# Designing a minibinder for a collagen VII fibronectin domain

This site poses a problem of mixed chemistry. Several arginines, which are charged at the tip but hydrocarbon along the stem, share the surface with a partly hydrophobic strand and a proline-bearing loop. A binder has to accommodate charge, nonpolar surface and exposed backbone together.

The target was a fibronectin type-III domain of human collagen alpha-1(VII): PVTDLQATELPGQRVRVSWSPVPGATQYRIIVRSTQGVERTLVLPGSQTAFDLDDVQAGLSYTVRVSARVGPREGSASVLTVRREPET

The starting design was a 91-residue minibinder: SEYLEDLENAGNLAEDIFLYLFGKDVLIPKDEMYKNQKADAKEILGDEFTEKLFEAVIEAAKKEYEKTGSKAKSVKVAMDRLKAQIDKKYN

Co-folded model of the target and the binder:
């Protein structure tokens, strides 16, 4: 599984999700799901260990699952929950 | 078992082939993805691997999706072809 899976808030309703490189990874599979049930799958090269999540709506929770592929094998997913605080 | 591991890996490869052909959020260059998939097929199939077989698996998956519009059927066709070769490896 990937390690150090983290989220960093960025300006403009964005969140950067990052993790430590997995040795030998040829790709990363990312599944993002909101509490409203919208699901998005991204496929990243093994050289990329971060991506920016756009349009993160305040008050919604997003589950981000990241798994690595090393050759034909897929490792267990690591999961992060992302939520931006609503404005008051 | 080695047989079950090869089947699991083949399933992963069949899904990757669908994403290579039709995926929307695929941020890997297509030529890199193709090379990775060929390497995966070689690892899974060993001596049963040929480039003609690999290209036939991709073409079958492409044609099935163009015919049916079904991801599940496209992936299954690729998997069925891969499984046939895996079965030869262990017989």

Nothing was tested at the bench, so all structures and changes in binding here are model predictions. Each candidate was made from the baseline, meaning the best design up to that point, and compared with it. Swaps always refer to binder residues.

## Helix 1 and the target surface facing it

The first candidate combined N12L, D25E and V75E, and predicted binding was greatly reduced. In the baseline, binder N12 hydrogen-bonded to the backbone of target P72, while binder D25 formed a salt bridge with target R40 and a backbone hydrogen bond with target V43. V75, in helix 4, had no lasting contact with the target. The variant could not be placed reliably, so its new contacts and the swap responsible remained unknown.

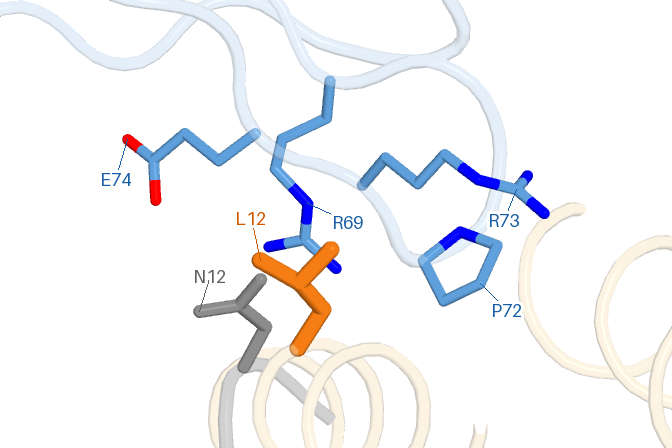
N12L laid onto the earlier design's pose near target R69, P72, R73 and E74, with the old side chain gray, the new one orange and target residues blue. Dashes in these pictures mark polar contacts in a single prediction; the text goes by what most predictions agree on, which may be fewer bonds.

With L19F alone, predicted affinity increased. The leucine in helix 1 had only grazed target R29 and V43, whereas phenylalanine rested against both and against T41. The larger, flat ring probably filled space between the arginine stem and the neighboring strand. F19 joined the baseline.

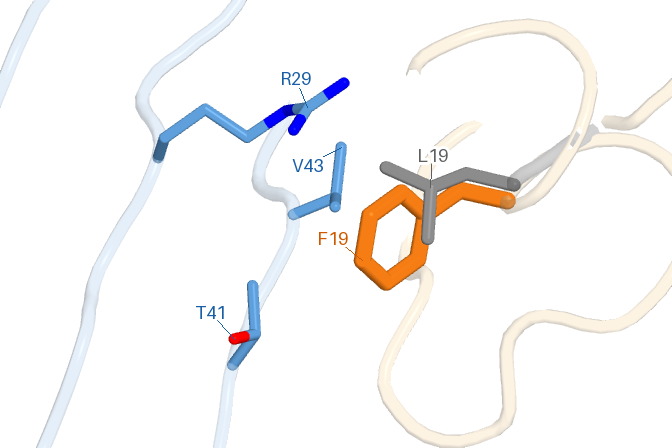
L19F beside target R29, T41 and V43.

N9G, N12L and V26N together were disfavored by the calculation. Glycine gave up most of position 9's contact with target P72. Binder L12 lay against target R69, R73 and E74, but its side chain could not form the hydrogen bond to P72. Binder N26 still touched target V43, though binder D25 lost its backbone bond there. Any of these losses could have contributed.

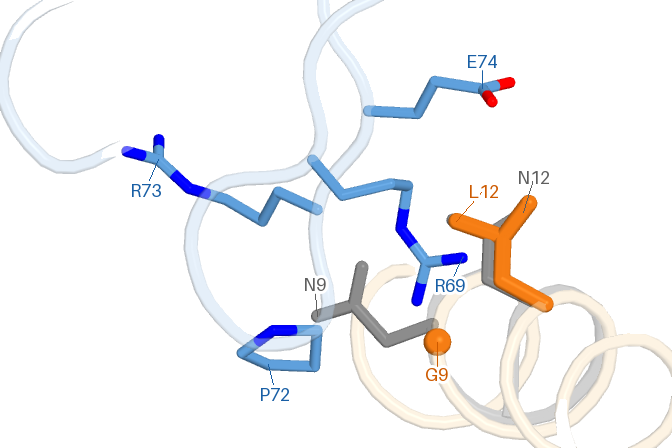
N12L and N9G near target R69, P72, R73 and E74.

E2K left predicted binding essentially unchanged. Neither residue made a persistent target contact from this end of helix 1, which probably explains why even a charge reversal was tolerated. The baseline kept E2.

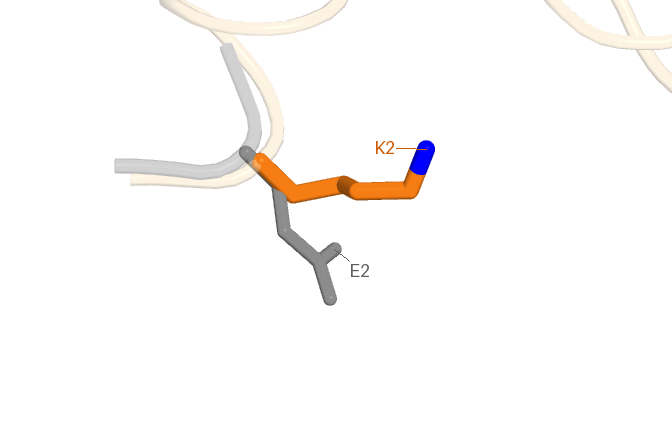
E2K, with no target residue close enough to draw.

## The binder loop and the flanking helices

Computed binding went down for N12L, D25E and V26N. Binder E25 retained the salt bridge to target R40 and the backbone bond to V43, while binder N26 drew back from V43. Binder L12 again lost the hydrogen bond to target P72, and a new salt bridge from binder D40 to target R69 apparently did not compensate.

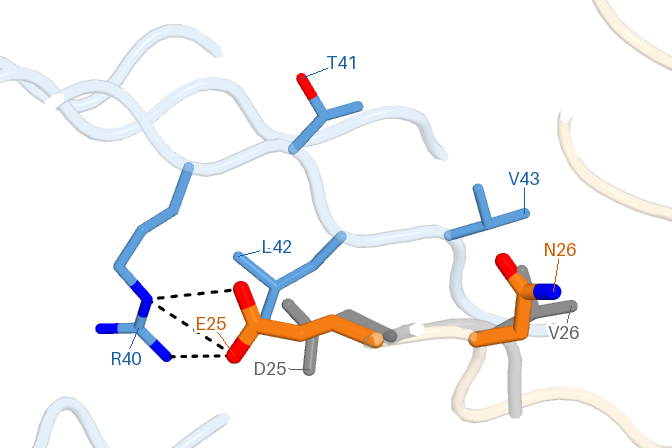
D25E and V26N along target R40, T41, L42 and V43.

The next candidate carried E15D, L27Q and I28M, and its predicted binding was stronger. Binder Q27 preserved leucine's backbone bond to target V43 and contact with L44, and its amide added a hydrogen bond to target Q48. The shorter binder D15 kept a salt bridge to target R29 but not R69. Binder M28 touched only target P45, where isoleucine had also reached V43 and L44. The added hydrogen bond was a plausible source of the gain, although no swap was isolated. All three were carried forward.

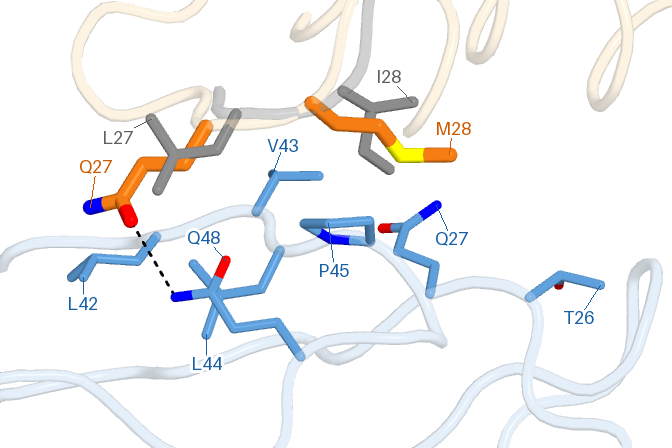
L27Q and I28M near target T26, Q27, L42 to P45 and Q48.

Predicted affinity decreased sharply with N12L, D15E and L45F. Binder L12 lacked the hydrogen bond to target P72 and slipped away from R69. Binder E15 still paired with target R29, but its longer side chain came near target E74, where like charges may have repelled. Position 45, in helix 2, stayed off the target, so any effect there was presumably indirect.

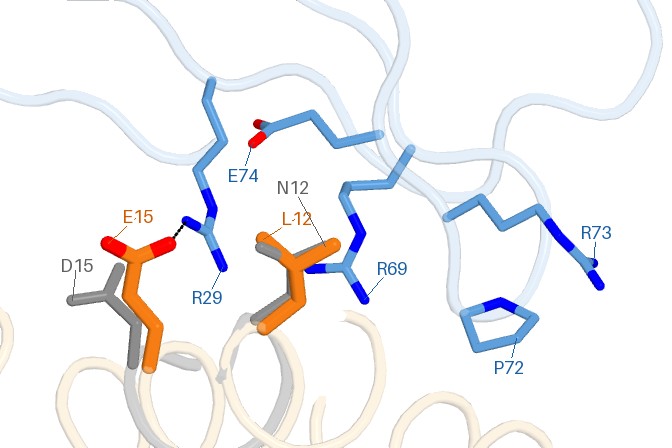
N12L and D15E among target R29, R69, P72, R73 and E74.

D25V, V26Q and Q27D were strongly disfavored by the calculation. Valine at binder position 25 lost the salt bridge to target R40 and the contact with L42. Binder Q26 only brushed target V43, and neither position 25 nor 27 retained its backbone bond to that residue. Binder D27 still hydrogen-bonded to target Q48, suggesting that this bond could not make up for a loop loosened from the strand.

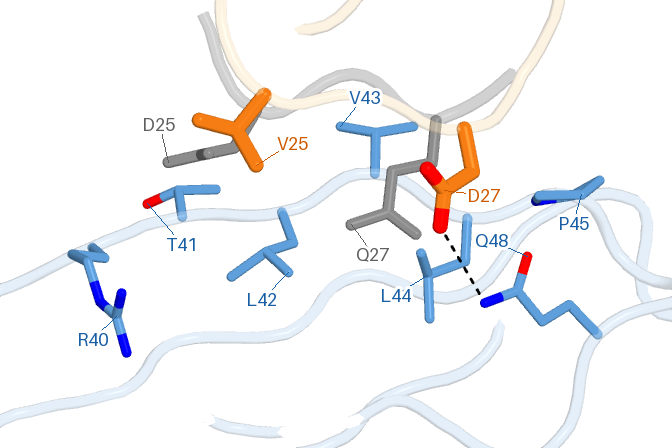
Q27D and D25V along target R40 to P45 and Q48.

For D15E, F19L and Y90H, predicted binding was weaker. Binder E15 hardly reached target R29, binder L19 lost the ring's contact with target T41, and binder Q27 let go of target Q48. Position 90, in helix 4, lay outside the interface in both designs. The result agreed with the earlier benefit of F19, though that reversal was not the only change.

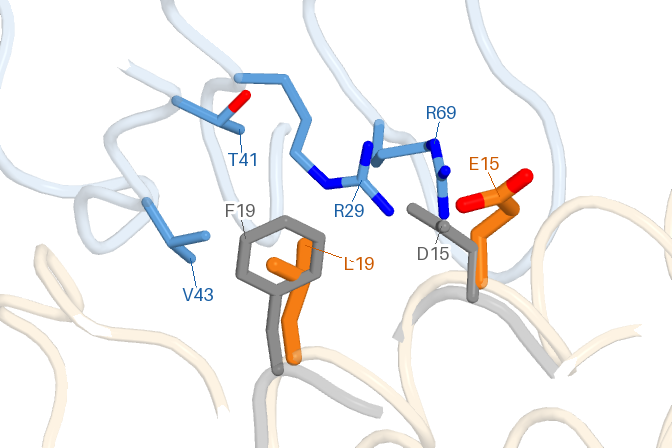
F19L and D15E near target R29, T41, V43 and R69.

Computed binding fell steeply with D16E, M28R and E32P. Binder D16 had bridged target R29 and R69, M28 had rested on target P45, and E32 had skimmed that same proline. No dependable model of the complex emerged. A lengthened acid, a new positive charge near an arginine-rich surface and a proline in helix 2 were all possible causes.

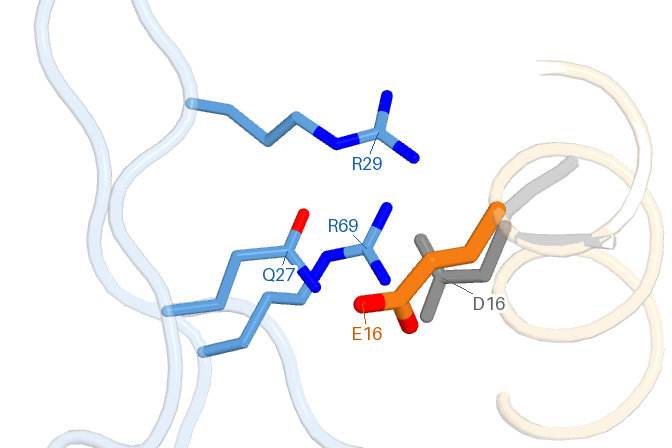
D16E laid onto the earlier design's pose near target Q27, R29 and R69.

D25I, Q27R and M28L also made predicted binding much weaker. The backbone bonds to target V43 survived, and binder L28 spread across target V43, L44 and P45. However, binder I25 could not pair with target R40, and binder R27 made no hydrogen bond to target Q48. Extra nonpolar contact seemed a poor exchange for those polar interactions.

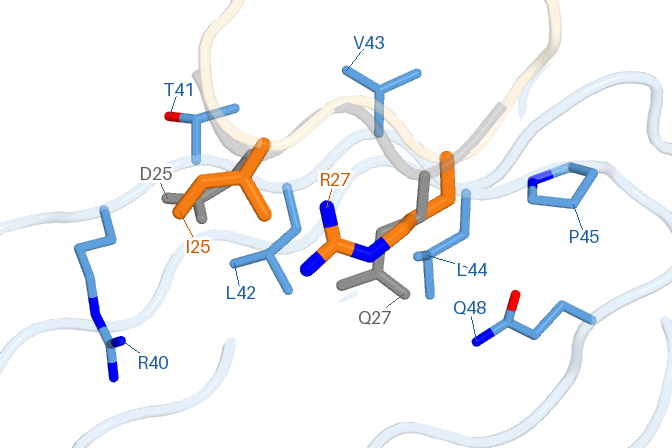
Q27R and D25I along target R40 to P45 and Q48.

## Around target P72 and V43

When N9F, E43I and S74L were introduced, predicted binding improved. Binder F9 extended asparagine's contact with target P72 to R73, and aromatic rings generally suit both proline and arginine surfaces. Binder I43 touched P72 as glutamate had, now with a fully nonpolar side chain, while position 74 in helix 4 remained off the target. Binder M28 also gained contact with target Q27, and binder N36 hydrogen-bonded to the backbone of target T26. Better coverage of the proline loop was a reasonable explanation, but the credit could not be divided. All three entered the baseline.

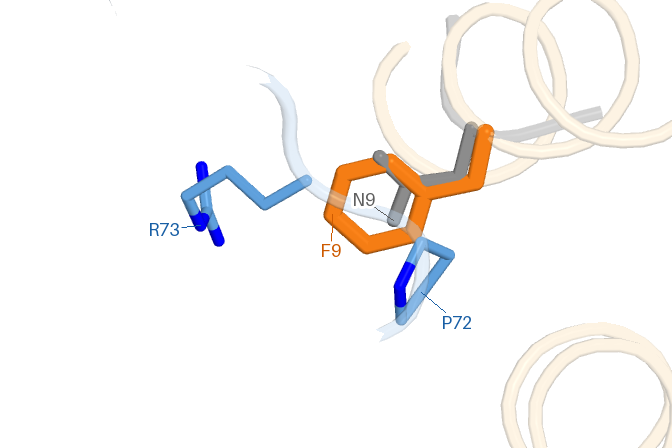
N9F beside target P72 and R73.

N12L, V26N and Q27L produced a large decrease in predicted affinity. Binder L12 lost the hydrogen bond to target P72, binder L27 lost the one to target Q48, and binder E5 no longer paired with target R73. Binder N26 stayed against target V43. Binder M28 gained a backbone bond to V43 and contact with L44, apparently too little to offset the losses.

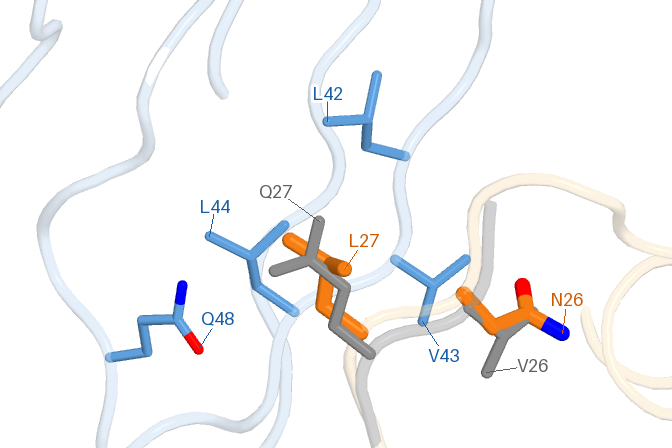
Q27L and V26N near target L42, V43, L44 and Q48.

Taken alone, V26N left predicted binding about the same. Asparagine made less contact with target V43 than valine, and the backbone bond from binder D25 to V43 gave way to one from binder M28. The loop seemed able to shift its grip at little cost. V26 was retained, and this result cast more suspicion on the swaps that had accompanied V26N earlier, especially the recurring N12L.

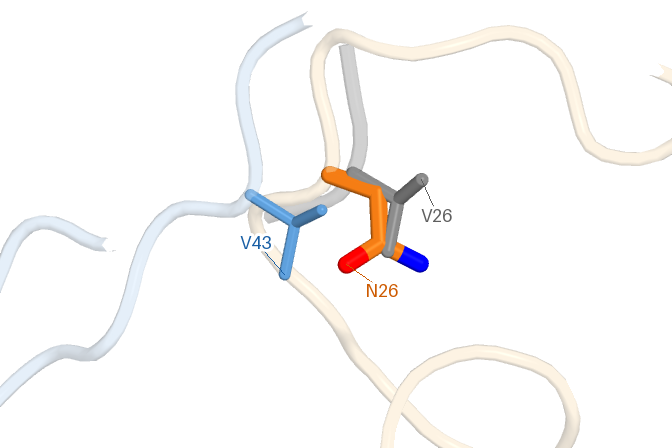
V26N next to target V43.

With F9W, D40Y and I44M, computed binding went down substantially. Binder W9 kept contact with target P72 but lost R73, and binder M44 lost isoleucine's faint contact with P72. Binder Y40 stayed against target G71 and P72 and added hydrogen bonds to T26 and the G71 backbone, while binder N36 lost its bond to T26. The larger rings may have fitted poorly, but the contacts did not clearly explain so large a drop.

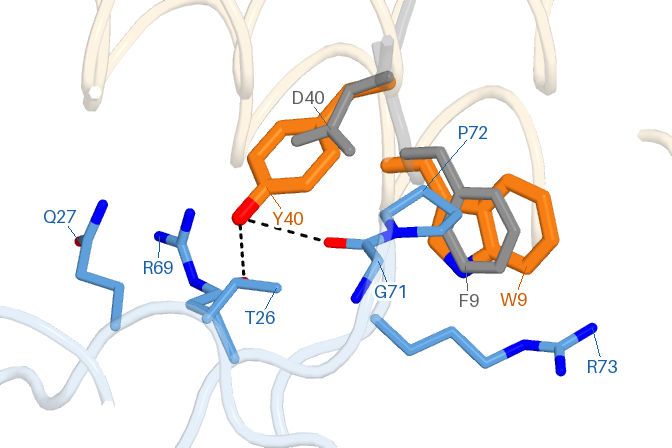
D40Y and F9W near target T26, Q27, R69, G71, P72 and R73.

E5Q made no appreciable difference to predicted affinity. Binder E5 had formed a salt bridge with target R73, which the neutral glutamine only grazed. That charge pair was probably worth little, as is common for ones exposed to water. The baseline kept E5.

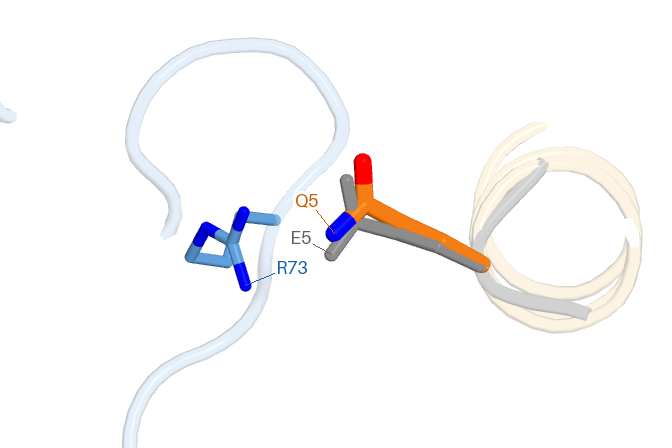
E5Q beside target R73.

## What this target wants from a binder

The best design overall came from the N9F, E43I and S74L candidate, which also carried L19F, E15D, L27Q and I28M. Its predicted binding was far stronger than the starting design's, and its interface was modelled with confidence.

Its sequence was: SEYLEDLEFAGNLADDIFFYLFGKDVQMPKDEMYKNQKADAKIILGDEFTEKLFEAVIEAAKKEYEKTGSKAKLVKVAMDRLKAQIDKKYN

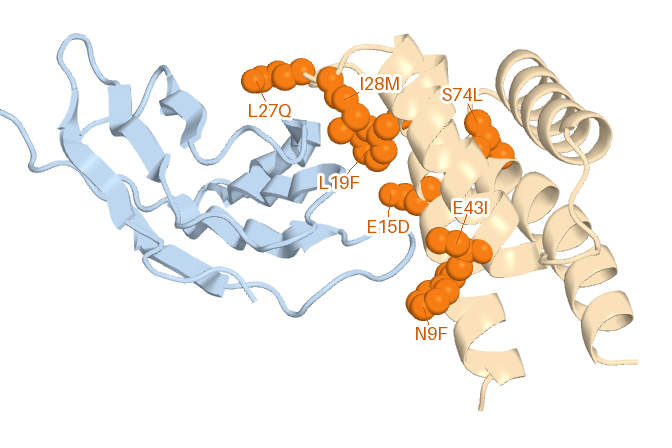
The final complex, with the target pale blue, the binder pale orange and side chains that differ from the start as orange spheres.

The predictions favored phenylalanine at binder position 19, against target R29, T41 and V43, and this was the only gain traced to a single swap. Grouped swaps supported covering target P72 with binder F9 and I43, alongside D40. They also favored a hydrogen-bonding side chain at binder position 12, where asparagine reached the P72 backbone.

Against the arginines, the favored designs used short acids: binder D15 for target R29, D16 for R29 and R69, and D25 for R40. The binder loop lay along the target strand through backbone bonds to V43, with its Q27 reaching target Q48 and its M28 resting on target P45. Binder positions 2, 5 and 26 each tolerated the swap tried alone there.

The predictions argued against trading the polar side chains at binder positions 12, 25 and 27 for hydrophobic ones, lengthening the acids, or placing bulkier rings at 9 and 40. Those warnings all came from combined swaps, so they are less certain for any one position.